# Shaping a helical minibinder for a Pacificimonas phosphatase

The target, a protein-tyrosine-phosphatase from Pacificimonas: MPPVRVLFVCLGNICRSPVAEAMFRARAAEADLDVHVESAGTQDYHVGEEPQPGSQKVATAAGLDMARKRARQIETEDFRRFTHIIALDEDNMDVLRQRAPEDSTATVQRLMFYSDRSEEHVLDPYGLDDDAFQTMFEQLESGITGLVADLKQAH

The starting minibinder, 66 residues long: QRRRLTRSDLRDLRRYIRRQMRNYRRYYRRVRRSGGNPREFRRYMRAIANEVRRILRRFRRRRRRQ

This is the structural model for those sequences.
Amino acid sequence: MPPVRVLFVCLGNICRSPVAEAMFRARAAEADLDVHVESAGTQDYHVGEEPQPGSQKVATAAGLDMARKRARQIETEDFRRFTHIIALDEDNMDVLRQRAPEDSTATVQRLMFYSDRSEEHVLDPYGLDDDAFQTMFEQLESGITGLVADLKQAH
Amino acid sequence: QRRRLTRSDLRDLRRYIRRQMRNYRRYYRRVRRSGGNPREFRRYMRAIANEVRRILRRFRRRRRRQ
């Protein structure tokens, strides 16, 4: 079985995708999936920064660890290193399509594709209130639950 | 010294701002179903202004000459 390597991608890698990374790592471990997971941003605005306080708050409440996470930007080599590149919204998906090399073998998909919720995209909570960060968390949880189930069935 | 923005820089900045305004409207209309109030809008605009400053700083770094 080829190893599963997942990359979560949002705009800045400080709100949504760091929580997605930490959550997926925990849920995959609980499901006995041997995976590698990272997260990155489409933009370089926050490279080197910690996750936003609102994201840290919801992650800590859920027992997720992001203490070592620092933002990075997606690179062309990521399309060769990862088996799954998971966009969190439509703008992220557009950038991924534009950046993917022609020889890319990665599955590129939106997270909410795997969700049982009707929302098509994960809310970007940056600059919004605590309820927005909670909404983001619930959307991530639904999508990641479905993604782990999908990966477990295939592996 | 003040650096001149390129057409590409302006396009990127405009795209970012348009996206953030869409995000704000989507949240308050679809999730909160309230439309937002002036205080909430001002708070959000302050956060976006901080991001615009970061974007401008990155444009300057990208354009630095060796």

The binder lays two helices across a site made mostly of loops. Helix 1 faces target L11, D91 and the stretch from L123 to T135. Helix 2 faces the target loop from D44 to E49, along with Y126, G127 and L128.

The structures and the binding outcomes are both computational predictions, not experimental measurements. Each step makes several replacements in the parent, meaning the best design so far.

## Along both helices

Q: Binder Y16, in helix 1, rests against target L11. In helix 2, R54 touches target H46 and forms a salt bridge with E49, while I55 lies on target Y45. What do Y16I, R54S and I55Y do?

A: The model finds this variant far less likely to bind, so the starting design stays the parent. No reliable placement emerges. Serine cannot keep the salt bridge and tyrosine may crowd target Y45, but the effects cannot be separated.

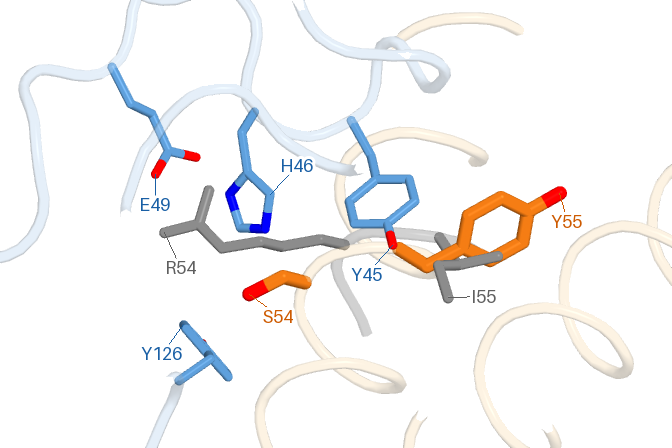
Binder R54S and I55Y near target Y45, H46 and E49, with old side chains gray, new ones orange and target residues blue. Each close-up shows one of several predicted models, with close polar atoms joined by dashes; the text follows the consensus of the predictions, so the two can differ.

Q: Binder Y27 lies against target L123, L128, D129 and A132, hydrogen bonding to D129 and the A132 backbone. Binder R26 has no steady partner, and A47 grazes target Y126 and G127. What about R26Q, Y27E and A47G?

A: Binding becomes far less likely, by the model, which cannot place the binder with confidence. Y27E is a plausible cause, since it removes a well-packed ring and brings negative charge toward target D129.

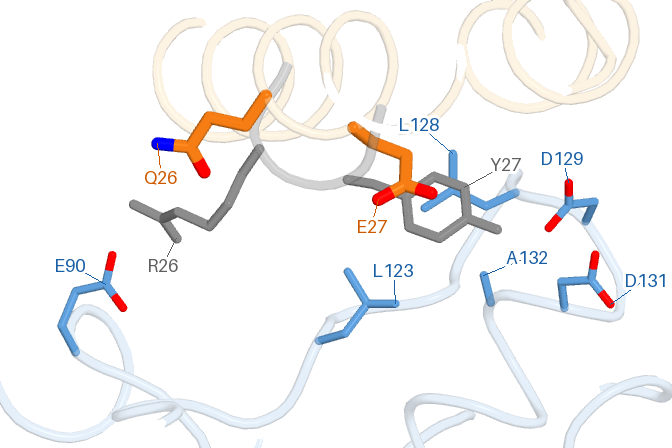
Y27E and R26Q, overlaid on the parent's pose, with target L123, L128, D129 and A132.

Q: In helix 2, R43 hydrogen bonds to the target L128 backbone. Binder E51 touches target H46 and Y126 and hydrogen bonds to H46. How do R43E and E51D fare?

A: The predicted chance of binding is about the same, and the parent is kept. E43 has no steady contact, while D51 hydrogen bonds to target H46 and Y126. A shorter acid apparently serves here.

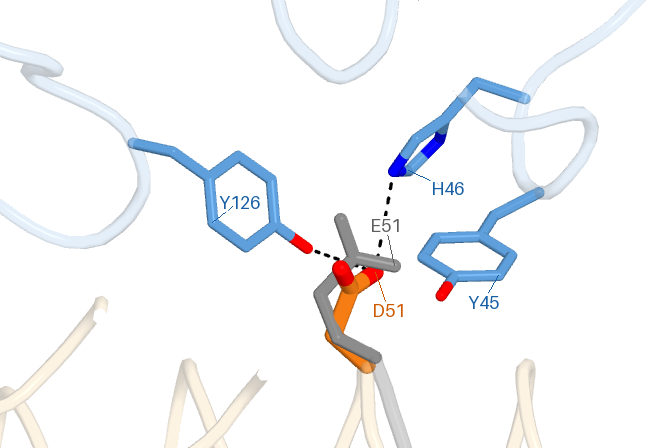
E51D with target Y45, H46 and Y126.

Q: Binder R58 lies on target D44 and Y45 and hydrogen bonds to the D44 backbone. What if R58Y joins Y27R, beside target L128, and E51W, beside target H46?

A: By the model, the result is far less likely to bind, and its placement is uncertain. Arginine may fit the ring's niche poorly despite the acid nearby, or the new aromatics may crowd helix 2 against the target.

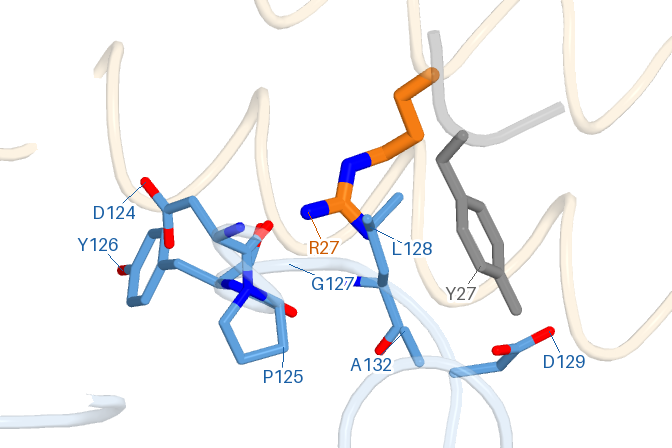
Y27R, overlaid on the parent's pose, with target L128, D129 and A132.

Q: Return to binder R43 and E51, with their hydrogen bonds to target L128 and H46. What follows from R43Q and E51A?

A: This pair leaves the design far less likely to bind in the model, with no dependable pose. Alanine cannot keep the bond to target H46, but that alone does not establish a cause.

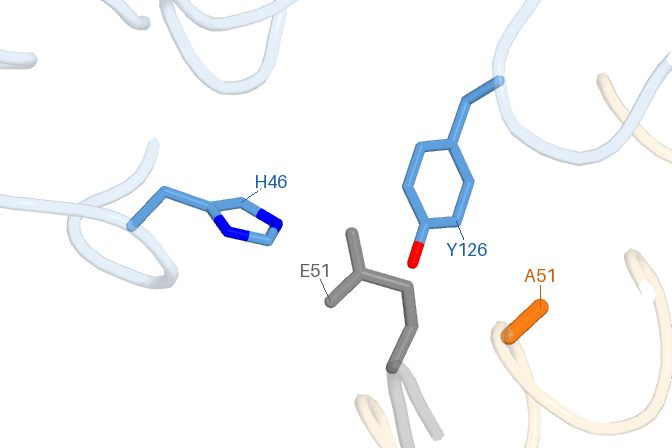
E51A, overlaid on the parent's pose, with target H46 and Y126.

## Around target Y45, D124 and Y126

Q: In helix 1, D12 has no steady partner and Q20 only brushes target D124. What do D12E and Q20R bring?

A: The design is more likely to bind, by the model, and becomes the parent. E12 hydrogen bonds to target Q43 and Y45, while R20 forms a salt bridge with target D124 and lies against Y126. Longer side chains seem to close both gaps, though neither can be credited alone.

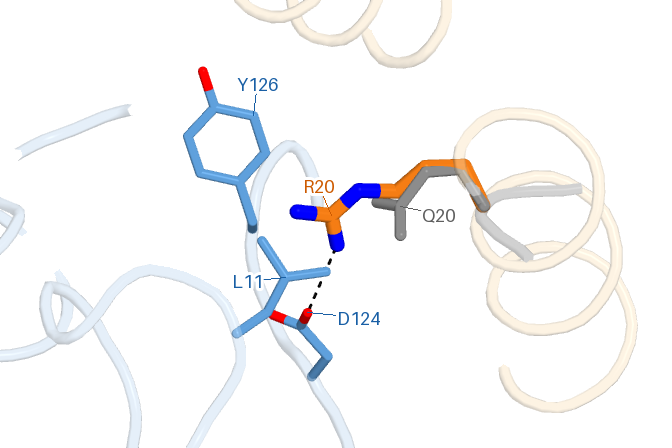
Q20R with target L11, D124 and Y126.

Q: In this parent, binder R43 grazes target G127 and I55 still rests on target Y45. What happens with R43Q and I55V?

A: The model makes binding far less likely. V55 keeps the Y45 contact and Q43 has no steady partner, but the binder shifts. It loses hydrogen bonds from E12 to target Q43 and from Y27 to the target A132 backbone, plus the R32 salt bridge to target D129. The local contacts do not explain the shift.

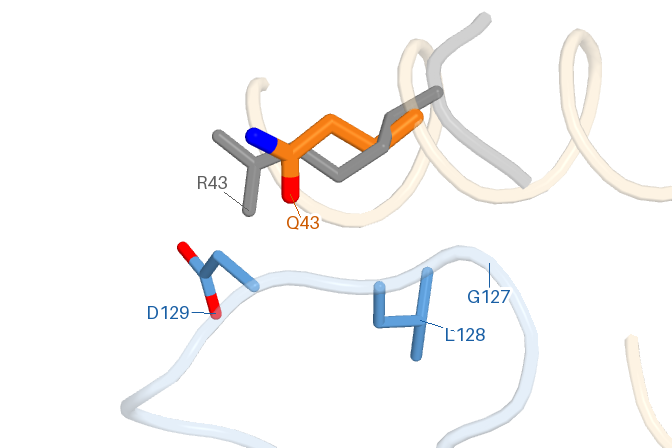
R43Q with target G127, L128 and D129, the parent overlaid on the variant's pose.

Q: Midway along helix 1, R19 forms a salt bridge with target D91, and N23 hydrogen bonds to the target D124 backbone. How about R19I and N23K?

A: The variant is far less likely to bind, the model predicts. Neither new residue holds a contact, the pose moves, and binder E12 and Y27 lose hydrogen bonds. The original polar pairings may help keep the helix in register.

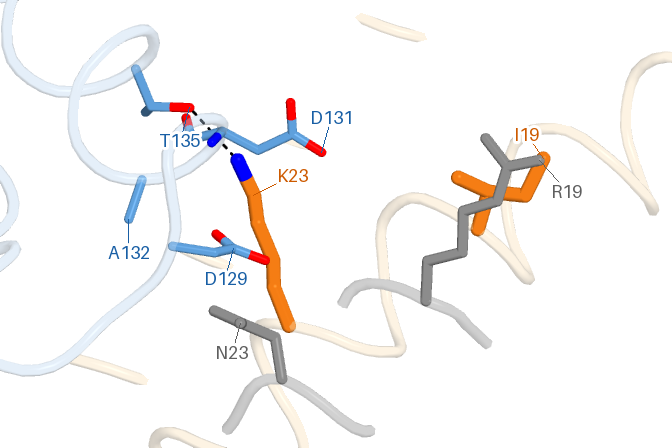
N23K and R19I with target D129, D131, A132 and T135, the parent overlaid on the variant's pose.

Q: Binder E51 now touches target Y45, H46 and Y126, still hydrogen bonding to H46. I55 meets target Y45, and R58 bonds to the target D44 backbone. What do E51G, I55V and R58A do?

A: Together they make binding more likely, by the model, and all are carried into a new parent. The G51 backbone hydrogen bonds to target Y126, V55 rests on target Y45, and A58 on target D44 and Y45. Binder R61 takes over the bond to the D44 backbone, and N23 settles against target D124.

Smaller side chains may let helix 2 sit closer. The bond to target H46 is evidently dispensable in this setting, and I55V, part of an earlier losing pair, has to be judged with its companions.

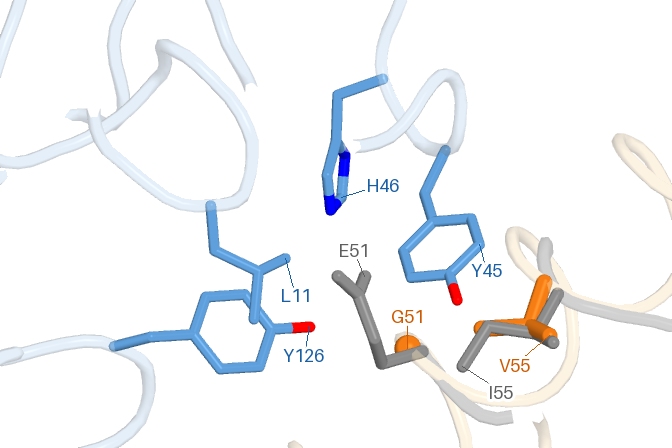
E51G and I55V with target L11, Y45, H46 and Y126.

## The binder's arginines and their partners

Q: Binder R19 touches target L11 and pairs with D91, R26 now hydrogen bonds to target H121, and R39 has no steady contact. What comes of R19F, R26Y and R39E?

A: The model sees little difference, so the parent stays. F19 lies against target L11 and D124, and Y26 against target L123, while binder N23 loses its packing with D124. New nonpolar contact may offset the lost polar bonds.

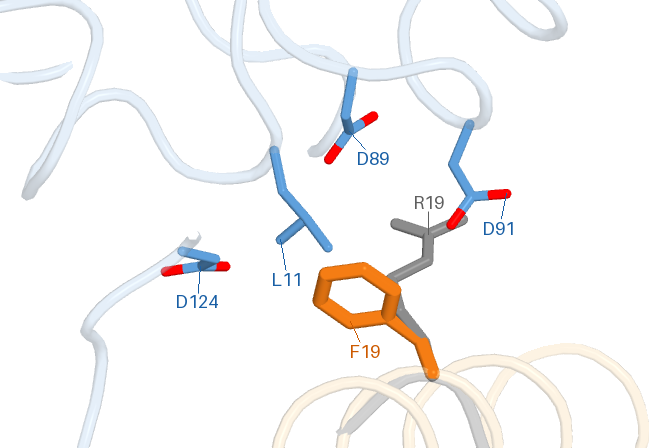
R19F with target L11, D89, D91 and D124.

Q: In helix 2, N50 skims target Y126, while R54 lies on target Y45 and H46 and pairs with E49. What about N50D and R54H?

A: Binding is about as likely as before, by the model, and neither is adopted. H54 keeps the packing and hydrogen bonds to target E49, apparently covering arginine's role, while D50 still only skims Y126. Binder A47 gains contact with target G127 as N23 lets go of target D124.

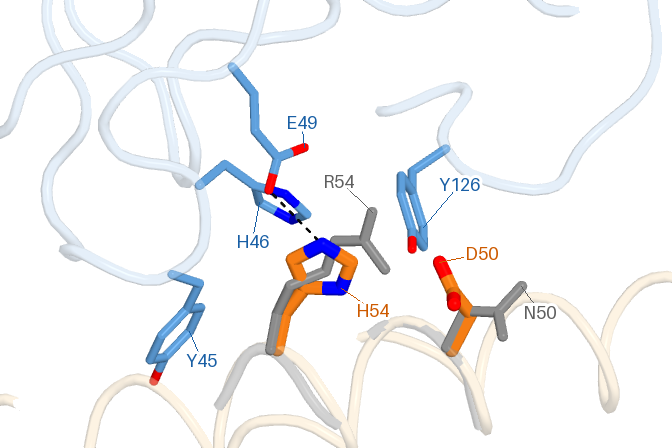
R54H and N50D with target Y45, H46, E49 and Y126.

Q: Binder R26 bonds to target H121, R43 grazes target G127 and D129, and R61 bonds to the target D44 backbone. How do R26K, R43L and R61K compare?

A: They leave the predicted chance of binding roughly level, and the parent stands. No new side chain holds a steady contact, which suggests that these arginines contribute little.

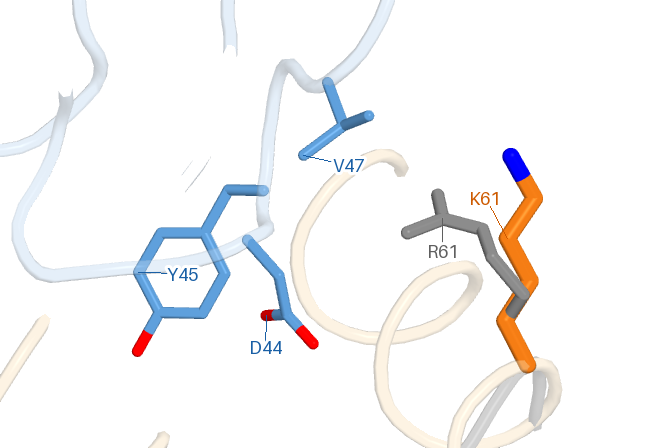
R61K with target D44, Y45 and V47.

Q: Binder Y28 brushes target L128 and D129. Near the end of helix 2, R62 forms a salt bridge with target D44. What follows from Y28L and R62Y?

A: The model rates this design far less likely to bind and gives it no trustworthy placement. Losing the charge pair may release the end of the helix, although Y28L could also contribute.

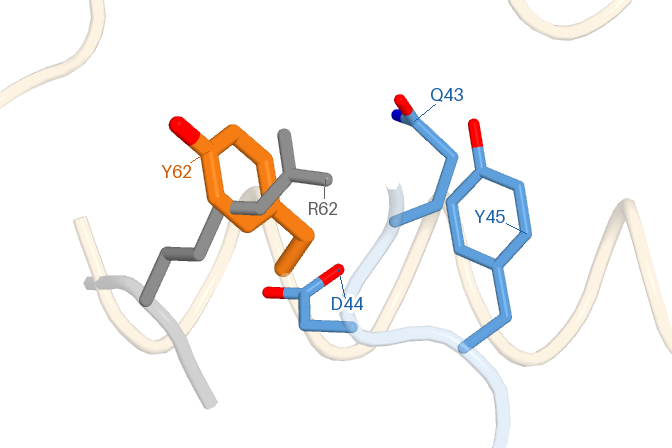
R62Y, overlaid on the parent's pose, with target Q43, D44 and Y45.

Q: Binder R22 pairs with target D91, V55 rests on target Y45, and R62 pairs with target D44. What do R22H, V55T and R62V do?

A: Predicted binding is far less likely, and the pose is unresolved. Giving up the salt bridges and setting a hydroxyl against the Y45 ring could each be costly. Suspicion falls on R62 again, though it is never replaced alone.

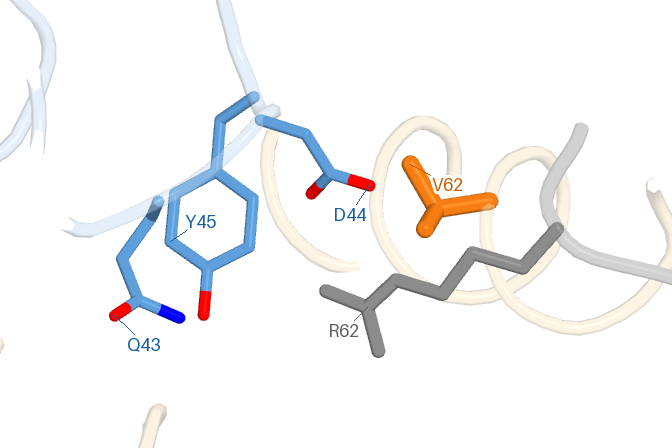
R62V, overlaid on the parent's pose, with target Q43, D44 and Y45.

## The target stretch from L123 to T135

Q: Binder R32 forms a salt bridge with target D129, and binder Y44 covers target G127 and L128. What happens with R32F and Y44K?

A: The design becomes far less likely to bind, by the model. Neither F32 nor K44 finds a steady partner. Phenylalanine cannot pair with an acid, and lysine probably covers the loop less well than a flat ring.

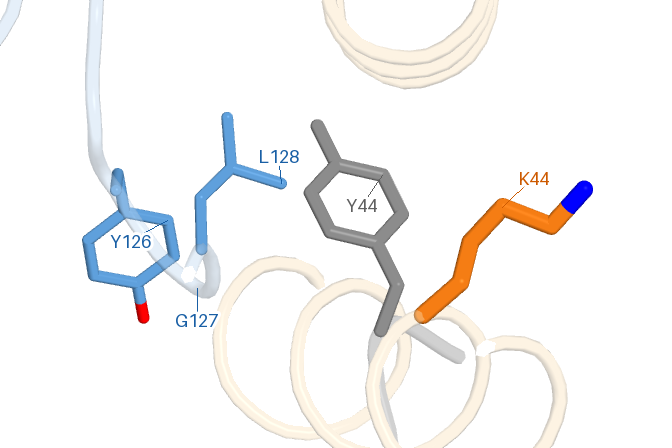
Y44K with target Y126, G127 and L128.

Q: Binder E12 hydrogen bonds to target Q43 and Y45, while Y27 sits among target L123, L128, D129 and A132. How do E12I and Y27V fare?

A: In the model, they make binding far less likely. I12 merely grazes target Y45, and V27 target L128. Binder R30 gains salt bridges to target D129 and D131, but R32 loses its own. The new pairs apparently cannot make up for the lost ring and hydrogen bonds.

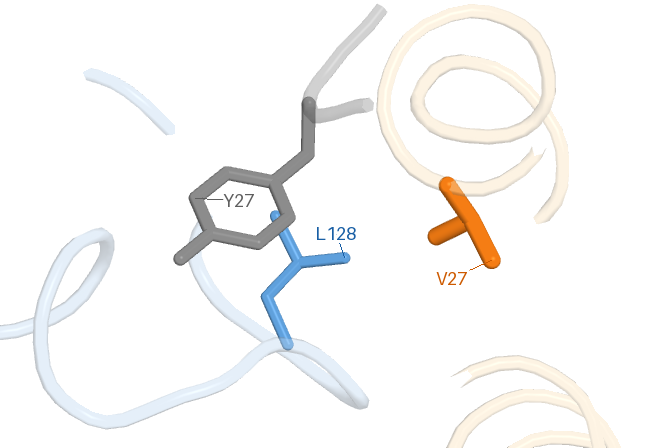
Y27V with target L128, the parent overlaid on the variant's pose.

Q: Binder Y16 now leans on target Y45, and N23 touches target D124 and bonds to its backbone. What about Y16L and N23H?

A: This variant is far less likely to bind, by the model, and has no convincing pose. Leucine may match the Y45 ring less well, and histidine may be too bulky for asparagine's place.

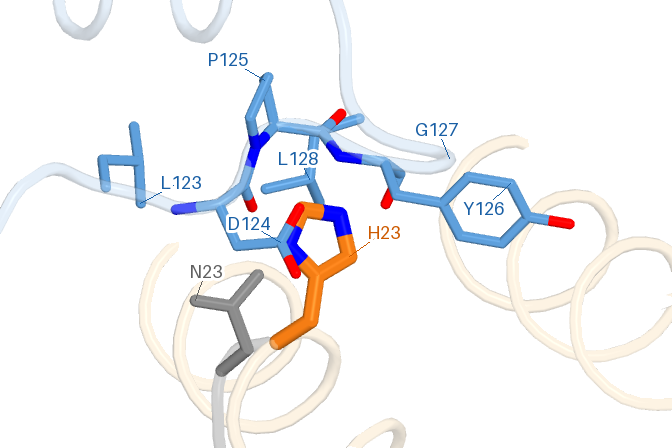
N23H, overlaid on the parent's pose, with target L123 through L128.

Q: Binder V31 lightly touches target T135, and R43 grazes target G127 and D129. What do V31I and R43K bring?

A: The modeled likelihood of binding hardly moves, and the parent is retained. I31 reaches target L123 and T135, while K43 only brushes the loop. Extra packing at this edge seems to add little.

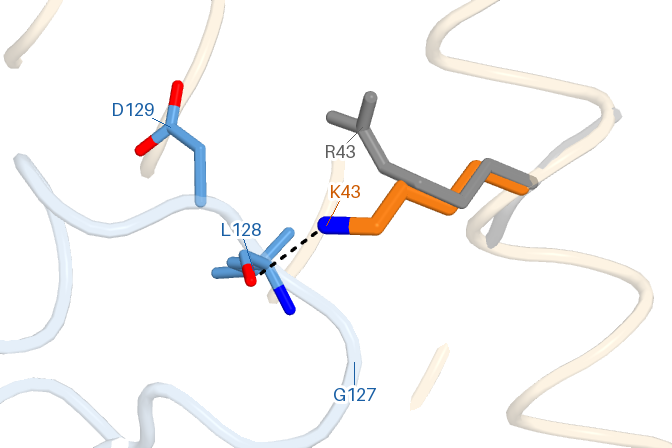
R43K with target G127, L128 and D129.

## The whole interface

The best design carries D12E, Q20R, E51G, I55V and R58A: QRRRLTRSDLRELRRYIRRRMRNYRRYYRRVRRSGGNPREFRRYMRAIANGVRRVLRAFRRRRRRQ

By the model, it is far more likely to bind than the starting design, and its interface is predicted with confidence.

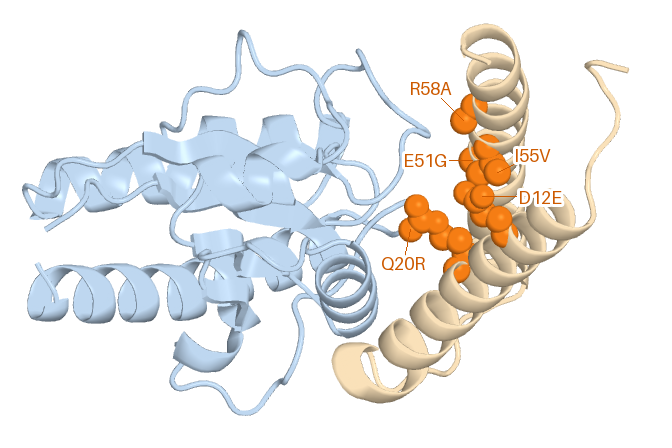
The final complex, with the target pale blue, the binder pale orange and side chains that differ from the start as orange spheres.

On helix 1, the predictions favor side chains long enough to reach polar partners: E12 for target Q43 and Y45, and R20 for target D124. They also favor tyrosine at 16 against target Y45, a compact amide at 23 for the D124 backbone, and tyrosine at 27 to combine packing with hydrogen bonds around target L128 and D129.

On helix 2, they favor a ring at 44 over target G127 and L128, and the small set G51, V55 and A58 facing target Y126 and Y45. Arginines at binder positions 22, 32 and 62 complement target D91, D129 and D44. Binder positions 19, 26, 31, 54 and 61 tolerate some alternatives, as does 43, although both variants with glutamine there fare poorly.

Because replacements always come in groups, these preferences remain inferences. The predictions argue against removing the binder's packed tyrosines, adding bulky rings where helix 2 meets target Y45, and giving up the arginines at 32 and 62 that pair with the target's acidic loops.